User: A tryptophan sits in a loop of my target, a DUF2829 domain-containing protein, facing an antibody Fv. How do edits to the Fv affect binding?

Target: MNFASALFSLKRGHKIKRKHWAGWWELDGNEVMMHCYDGRVINIRDSEDITYTIENMACDDWTIADNYGAKGEI

Starting Fv: VH: QVQLVQSGAEVKKPGASVKVSCKASGYTFTFFYMNWMRQAPGQGLEWMGWILPSYGETTYADKFQGRVTFTLDTSISTAYMELSRLRSDDTAVYYCARDLDPHIFHTPGKWGQGTLVTVSS VL: DVVMTQSPLSLPVTLGQPASISCRSSQSLLDSNGNNLLHWYLQKPGQSPQLLIYLASNRAWGVPDRFSGSGSGTDFTLKISRVEAEDVGVYYCMQALQYPFTFGQGTKLEIK

Predicted complex (target, then binder):
């Protein structure tokens, strides 16, 4: 899905990810939290790499990740 | 924009040590793994290891274990690579490179300009 | 260590023609998530390496769509659909599945 659709799901409390990511984004209150592949959690605002954020938002391979890692994924 | 600016070229004698710096800007330094690579003149690339600035956690390629140390100064967003007991086959261009994306497993993305270290008698 | 073998090592190409570079690993690069931990870099003359393709097939931002990556497991291919003068340099594949991370020996692309 495009990011506009993914953002709608994010605001409803779903986890969202790019197709090839091990990590995902989810809301904590009004903050978008980046869940890294290594288990770190980073507020997207604090990464300070706005170009990286915009480039991901421009992609169309977003998906809902609510069951990610629950079925024996690493 | 993400930039990695490395220290200048160095000439060393065998048995000495060298410390290369890599100053980062345009992103939060502590959030991304920093890799170190080298390239001997006219040859291919060799990965030396990485450091995660937020915890100081390191991984070194076995070939360099015991001779290489990665360190940080987070107050100036700078990573360091120190290589000891230099020998002539350590002559190379040394690169730092930030991982591309914290959502995917290690992918060196943005590279510094390189630092030539020459080891000669 | 995982050995990465590139072919050809030298690739003279006529401007505007396609080019293809092979990379073979001594072990599968497929991880438990179904990703191939294989990256492609270009080192232009006098420059540091730049990322072209990551995870076998994803173009890095700003990389022209004439570059494409394919393959899985042990056999990977970088293709340039139409070579331009700015594509001259040495191409490297890199695996990031097992420590130490290792590179192929490089493929020098030249305009003939």
């Amino acid at each position: 899905m495009n990011f506009a659709s993914a953002l709608f799901s994010l605001k409803r409390g779903h986890k969202i990810k790019r197709k090839h990511w091990a990590g995902w984004w989810e809301l904590d209150g009004n903050e978008v939290m980046m869940h890294c592949y290594d288990g770190r959690v980073i507020n997207i605002r604090d990464s300070e790499d706005i170009t990286y954020t915009i480039e991901n938002m421009a992609c169309d391979d977003w998906t809902i990740a609510d069951n990610y890692g629950a079925k024996g994924e690493i | 924009q993400v930039q990695l600016v490395q220290s200048g070229a160095e000439v060393k004698k065998p048995g000495a040590s060298v410390k290369v710096s890599c100053k980062a800007s345009g992103y939060t330094f502590t959030f991304f793994y920093m890799n170190w690579m080298r390239q001997a003149p006219g040859q291919g690339l060799e990965w030396m290891g990485w450091i995660l600035p937020s915890y100081g956690e390191t991984t070194y390629a076995d070939k360099f274990q015991g001779r290489v140390t990665f360190t940080l100064d987070t107050s100036i967003s700078t990573a360091y690579m120190e290589l000891s007991r230099l020998r002539s086959d350590d002559t190379a261009v040394y690169y730092c490179a930030r991982d591309l994306d914290p959502h995917i497993f290690h992918t060196p993305g943005k590279w510094g300009q390189g630092t030539l270290v020459t080891v000669s008698s | 260590d995982v050995v990465m073998t590139q072919s050809p090592l030298s690739l003279p190409v006529t401007l505007g023609q396609p080019a293809s570079i092979s990379c073979r690993s001594s072990q599968s690069l497929l991880d438990s998530n179904g990703n191939n931990l294989l990256h492609w870099y270009l080192q232009k003359p006098g420059q540091s390496p730049q990322l072209l393709i990551y995870l076998a097939s994803n173009r890095a931002w700003g990389v022209p769509d004439r570059f494409s990556g394919s393959g899985s497991g042990t056999d990977f291919t970088l293709k340039i659909s139409r070579v331009e003068a700015e594509d001259v340099g040495v191409y490297y594949c890199m695996q990031a599945l097992q420590y130490p991370f290792t590179f192929g020996q490089g493929t020098k692309l030249e305009i003939k």

Model: That tryptophan is target W21, which meets CDR-H3. Every structure here is modelled, and every binding verdict is a prediction from it, not a measurement. Numbering runs sequentially along each chain, with antibody residues marked VH or VL. Each round edits the parent, meaning the best design so far.

User: Would VH F105->I + VH H106->G + VL N36->S make the binder better?

Model: In CDR-H3, VH F105 and H106 lie against target Y37, the histidine also hydrogen-bonding to it; VL N36 in CDR-L1 has no lasting contact. Probably not; predicted binding looks worse. Isoleucine still meets Y37, glycine does not, and VH H103 loses its backbone bond to target G23. Those losses may contribute, but no edit is isolated.

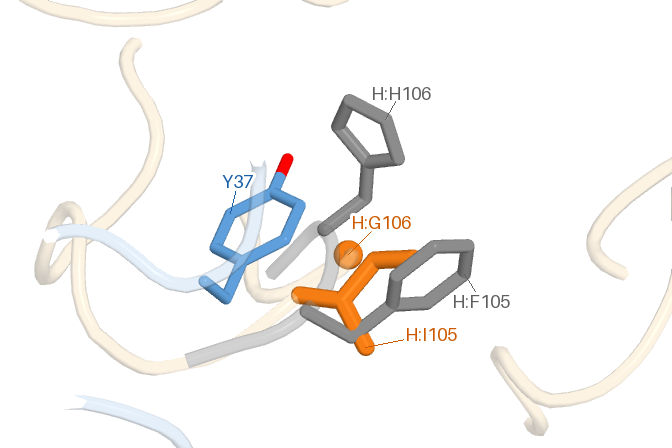
VH F105->I + VH H106->G beside target Y37, with old side chains gray, new ones orange and target residues blue. Throughout, dashed lines are the polar contacts of just the one model drawn; the description keeps to bonds found in a majority of the models.

User: If VL N36->S alone were adopted, would it be worth keeping?

Model: The asparagine has no stable target partner. Not especially; predicted binding barely changes. Serine finds no partner either, which suggests the previous loss involves the VH edits.

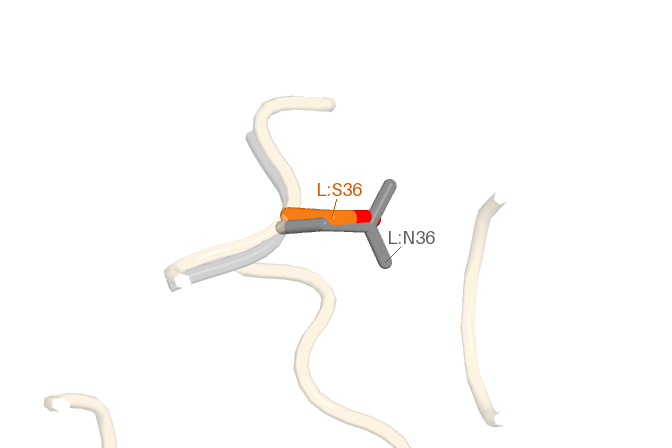
VL N36->S, with no target residue near enough to draw.

User: Would VH Y33->K + VH I104->Y + VL N35->E be a gain or a loss?

Model: VH Y33 in CDR-H1 touches target Y37 and hydrogen-bonds to D38, VH I104 rests on target W21, and VL N35 bonds to the target's H20 backbone. A large predicted loss. Lysine forms a salt bridge with D38, and both other newcomers contact H20, but VH T28 and D101 lose bonds to target D46 and W21, respectively. Partly burying new charges may cost more than their pairings return.

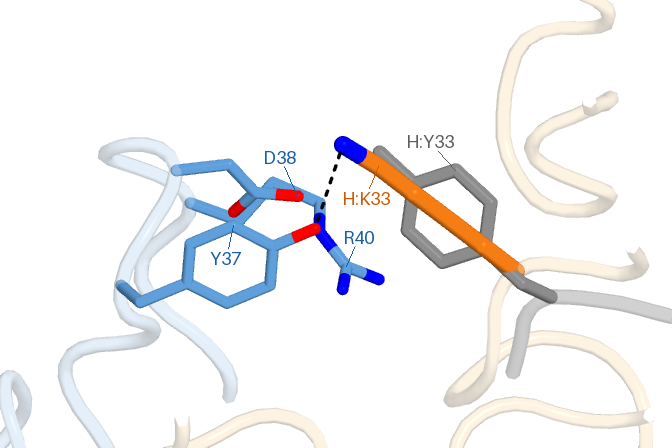
VH Y33->K with target Y37, D38 and R40.

User: What consequence does VH H106->D have?

Model: The histidine leans on target Y37 and hydrogen-bonds to it. Predicted binding becomes weaker. Aspartate keeps both interactions and VH D99 gains a bond to Y37, but VH D101 loses its bond to target W21. Another negative charge may unsettle this already acidic loop.

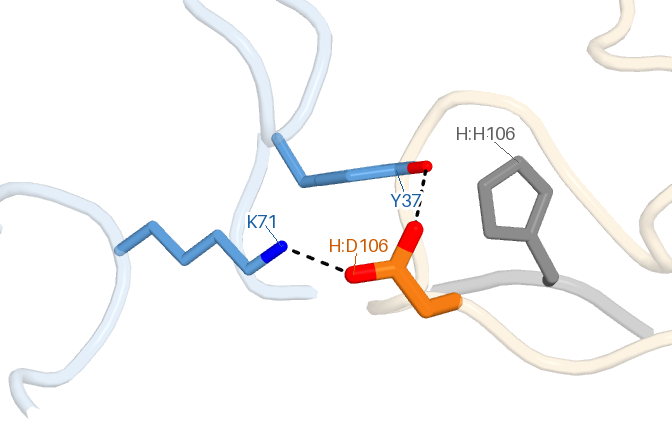
VH H106->D with target Y37 and K71.

User: After VH D101->T + VH F105->L + VL Y54->W, does the binder attach better?

Model: VH D101 hydrogen-bonds to target W21 and Y52, VH F105 touches target Y37, and framework residue VL Y54 bonds to target H20. No, it is predicted to attach far less well. No reliable bound arrangement emerges, so contacts cannot explain the result or single out an edit.

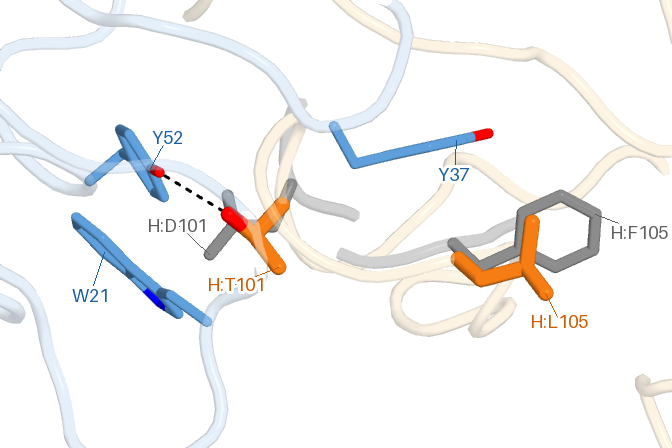
VH D101->T + VH F105->L with target W21, Y37 and Y52.

User: Would swapping the parent for the VH E57->S variant improve our hit?

Model: This CDR-H2 glutamate makes no persistent contact. No, the prediction is a lateral change. Serine only grazes target I74, consistent with a peripheral position. The bond from VH D101 to target W21 disappears here too, so losing it need not be costly.

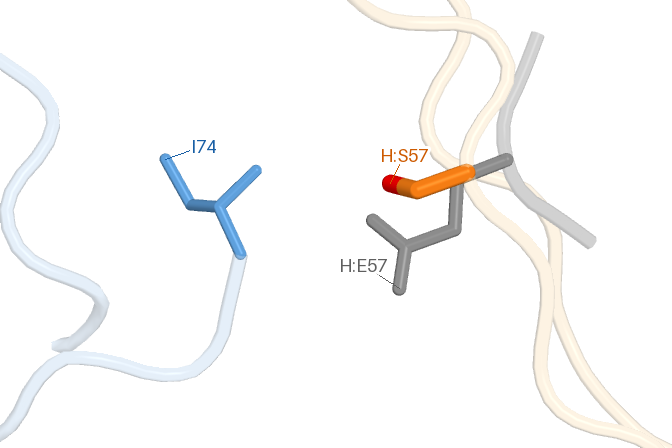
VH E57->S near target I74.

User: Would VL L55->T make the binder better?

Model: This CDR-L2 leucine rests against target H20. Probably not; predicted binding looks unchanged. The smaller threonine hardly reaches H20, suggesting that the leucine's contact contributes little.

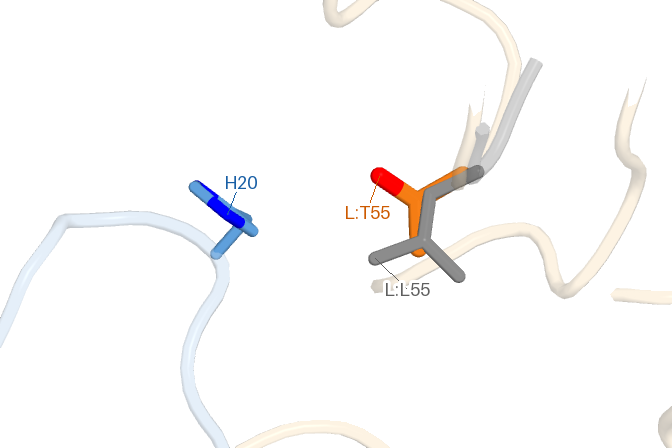
VL L55->T beside target H20.

User: Would VH F32->Y + VH Y55->L + VL L37->Y be worth keeping?

Model: VH F32 brushes target R40, VH Y55 in CDR-H2 lies against it, and VL L37 has no regular partner. Not especially; modelled binding barely changes. VH Y32 skims target S47 and D49, while neither other newcomer holds a contact. The ring against R40 seems dispensable, unless the other edits compensate.

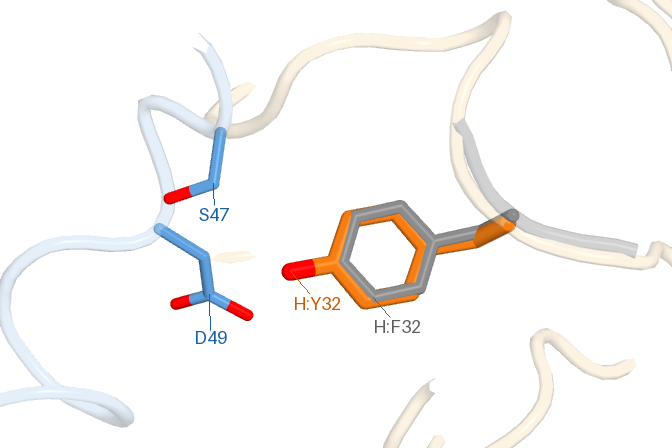
VH F32->Y with target S47 and D49.

User: Is VL Y54->F a gain or a loss?

Model: The tyrosine offers target H20 both a ring contact and a hydrogen bond. Neither gain nor loss is predicted. Phenylalanine keeps the contact without the bond, so the hydroxyl appears optional.

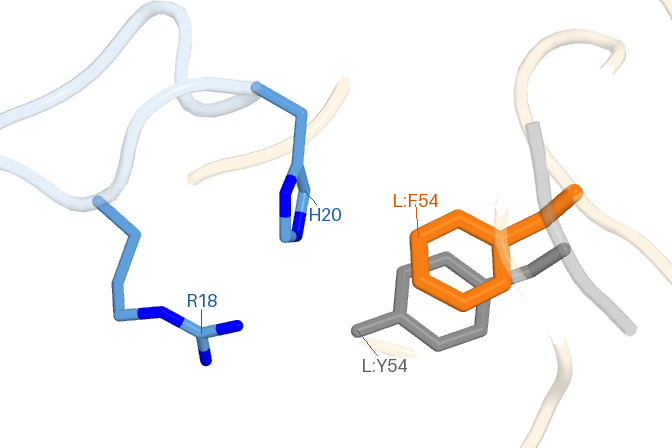
VL Y54->F with target R18 and H20.

User: What does VH Y27->N + VH R98->Y + VH P102->Y do to binding?

Model: VH Y27 grazes target S47 through D49, and VH R98 forms a salt bridge with D49. VH P102 sits on target C36 and pairs backbones with Y37. Predicted binding becomes much weaker. VH N27 bonds to the target's E48 backbone and VH Y102 adds contact with target M34, I42 and Y52, but the salt bridge vanishes. Losing that charge pair, or proline's rigidity, may outweigh the added contacts.

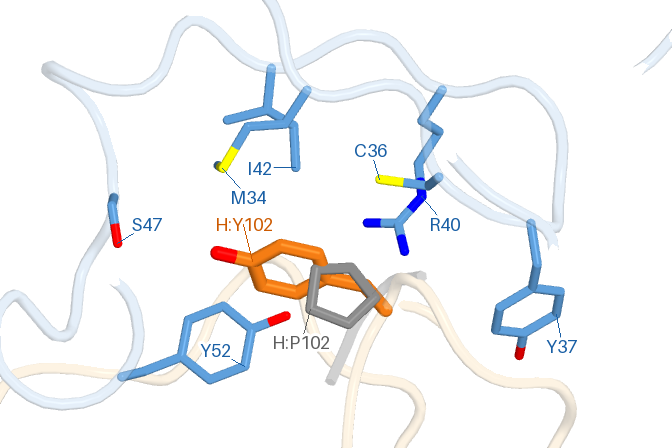
VH P102->Y among target M34, C36, Y37, I42 and Y52.

User: Does the binder attach better after VL N33->R?

Model: This CDR-L1 asparagine only brushes target A22 and Y68. No, it is expected to attach about as before. Arginine settles against A22 but forms no salt bridge, so its charge probably goes unused.

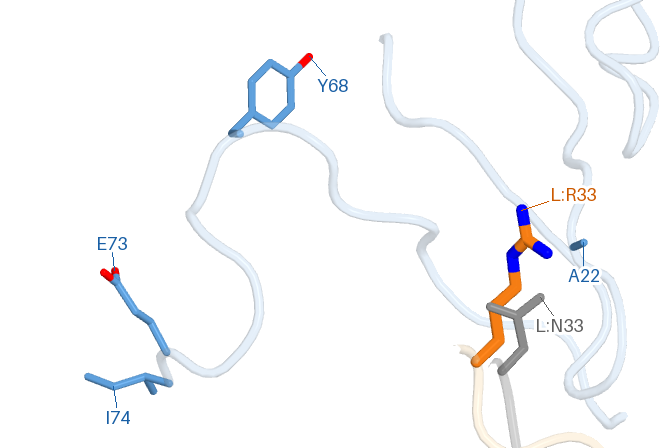
VL N33->R with target A22, Y68, E73 and I74.

User: Would replacing the parent with VH F29->H + VH F31->I + VH F105->I improve our hit?

Model: In CDR-H1, VH F29 has no lasting contact, while VH F31 covers target I42, D46 and S47 and bonds through its backbone to R40. VH F105 touches target Y37. Yes, a predicted improvement, and this becomes the parent. VH H29 grazes target E48, VH I31 keeps the old contacts except D46, and VH I105 still meets Y37. VH F32 and P102 now reach target Y52. Smaller side chains may let the loops seat more closely, though no edit can take the credit alone.

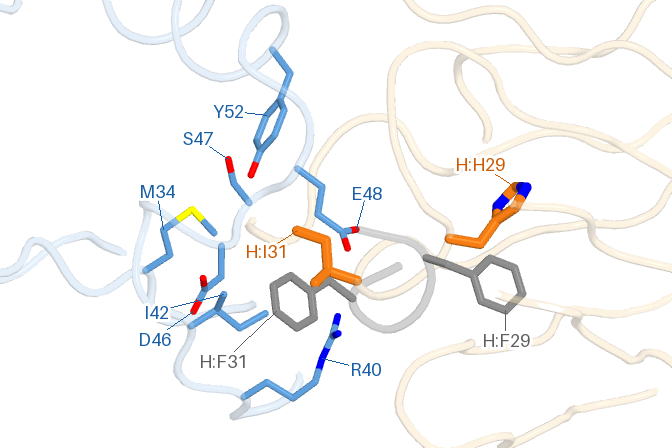
VH F31->I + VH F29->H with target R40, I42, D46, S47, E48 and Y52.

User: Would VL N35->I make this parent better?

Model: The asparagine hydrogen-bonds to the backbone of target H20. Probably not; computed binding looks unchanged. Isoleucine cannot make that bond and holds no other contact, so the bond seems worth little, perhaps because water can replace it.

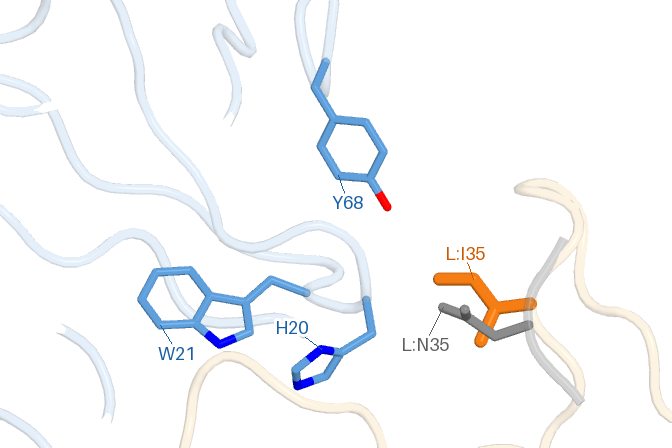
VL N35->I with target H20, W21 and Y68.

User: If VH D101->E + VL S32->H + VL N35->Y were adopted, would it be worth keeping?

Model: In this parent, VH D101 touches target Y52 and bonds to N56. VL S32 has no stable partner, and VL N35 bonds to target H20. No, predicted binding declines sharply. Glutamate bonds to target W21 and Y52, tyrosine engages target H20 and W21, and histidine stays unpaired, while VL W61 leaves target A58. These contacts hardly explain the drop; the longer acid or bulkier ring may strain the fit.

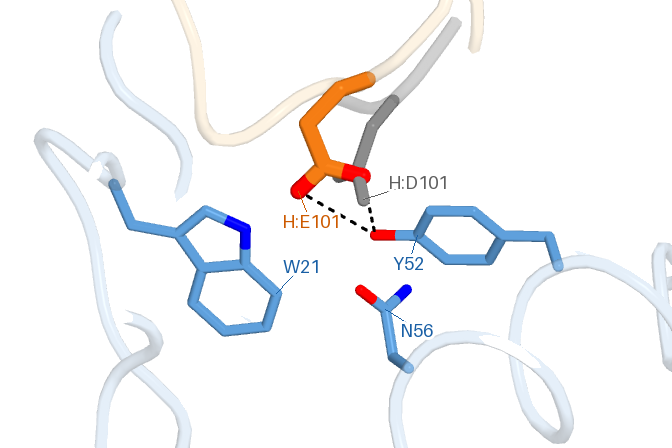
VH D101->E with target W21, Y52 and N56.

User: Would VH I31->Y be a gain or a loss?

Model: The isoleucine nestles against target I42 and S47, its backbone bonded to R40. A predicted loss. Tyrosine keeps the same contacts, so they offer no explanation. A compact aliphatic group may suit this spot better than a large ring with a polar tip.

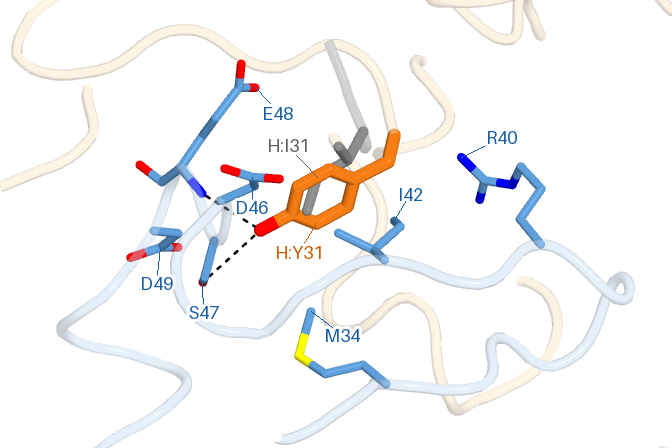
VH I31->Y among target M34, R40, I42 and S47.

User: What consequence does VL L55->Q have?

Model: The leucine still lies against target H20. None is predicted; binding is unchanged. Like threonine, glutamine only skims H20, again suggesting a tolerant position.

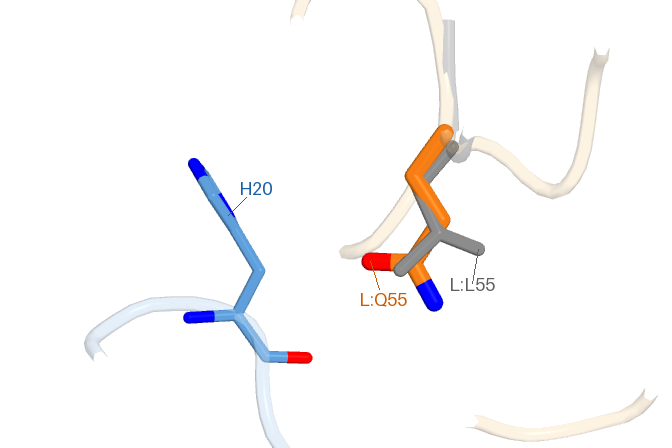
VL L55->Q beside target H20.

User: After VH L52->N, does the binder attach better?

Model: This CDR-H2 leucine presses against target R40. Yes, it is predicted to attach better, and the variant becomes the parent. Asparagine only brushes target D38 and R40, but nearby VH S54 gains a hydrogen bond to R40. VH H106 stops leaning on target Y37, though their bond remains. Replacing a greasy side chain with a polar one plausibly gives the arginine better surroundings.

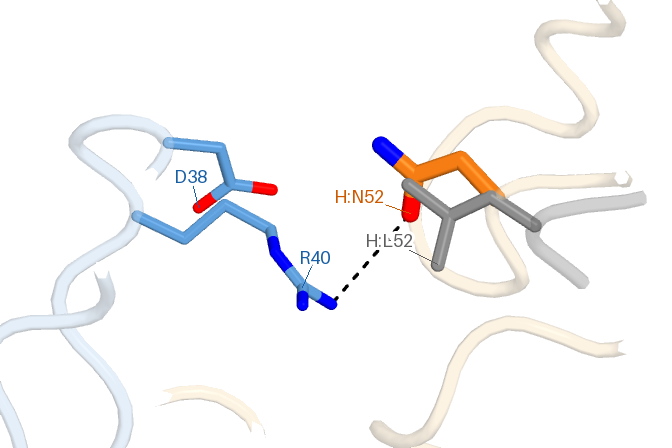
VH L52->N with target D38 and R40.

User: Would swapping the parent for VH E57->S + VH H106->G + VL Y99->T improve our hit?

Model: VH H106 hydrogen-bonds to target Y37, while VH E57 and VL Y99, in CDR-L3, lack lasting contacts. Yes, a predicted improvement, making this the parent. None of the new residues holds the target. VL N35 regains its bond to target H20, while VH H103 and VL W61 lose bonds to target G23 and E55, respectively. The contacts do not explain the gain. The serine edit is neutral alone in an earlier parent, and the glycine also appears in a losing combination, so context probably matters.

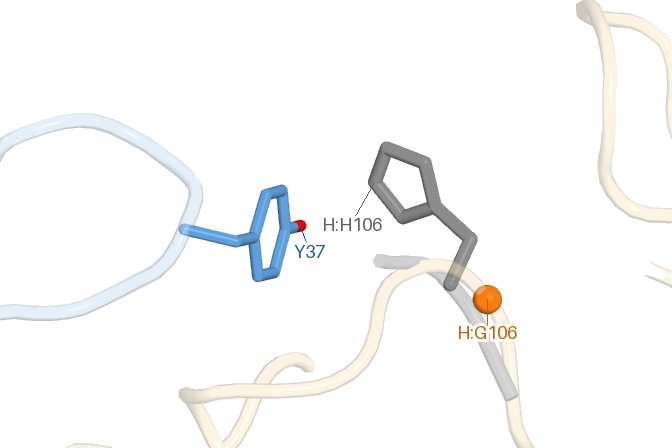
VH H106->G beside target Y37.

User: Which design is best overall?

Model: This last parent, with a confidently modelled interface and far better predicted binding than the start. It carries VH F29->H + VH F31->I + VH L52->N + VH E57->S + VH F105->I + VH H106->G + VL Y99->T.

Final Fv: VH: QVQLVQSGAEVKKPGASVKVSCKASGYTHTIFYMNWMRQAPGQGLEWMGWINPSYGSTTYADKFQGRVTFTLDTSISTAYMELSRLRSDDTAVYYCARDLDPHIIGTPGKWGQGTLVTVSS VL: DVVMTQSPLSLPVTLGQPASISCRSSQSLLDSNGNNLLHWYLQKPGQSPQLLIYLASNRAWGVPDRFSGSGSGTDFTLKISRVEAEDVGVYYCMQALQTPFTFGQGTKLEIK

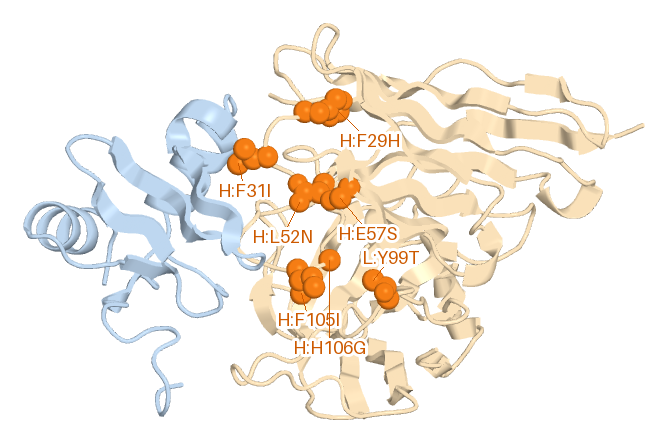
The final complex, with the target pale blue, the binder pale orange and side chains that differ from the start as orange spheres.

User: What does this target want from a binder?

Model: The predictions favor preserving the CDR-H3 core: arginine at VH 98 paired with target D49, aspartate at VH 101 bonded to target W21 and Y52, and proline at VH 102 against target C36 and Y52. Combinations that alter these fare far worse, though none is changed alone. VH H103, never edited, fits among target W21, W25 and M34, while isoleucines at VH 104 and 105 cover target W21 and Y37.

Around that core, they favor a compact hydrophobic side chain at VH 31 against target I42, and a small polar one at VH 52, with VH S54 bonding to target R40. VH Y33 stays beside target Y37 and D38. The VL contacts around target H20 tolerate the single edits tried, without predicted gain.

They argue against tyrosine at VH 31 and aspartate at VH 106 and, less certainly, against adding charge or bulk at several interface positions together, even when that creates new contacts.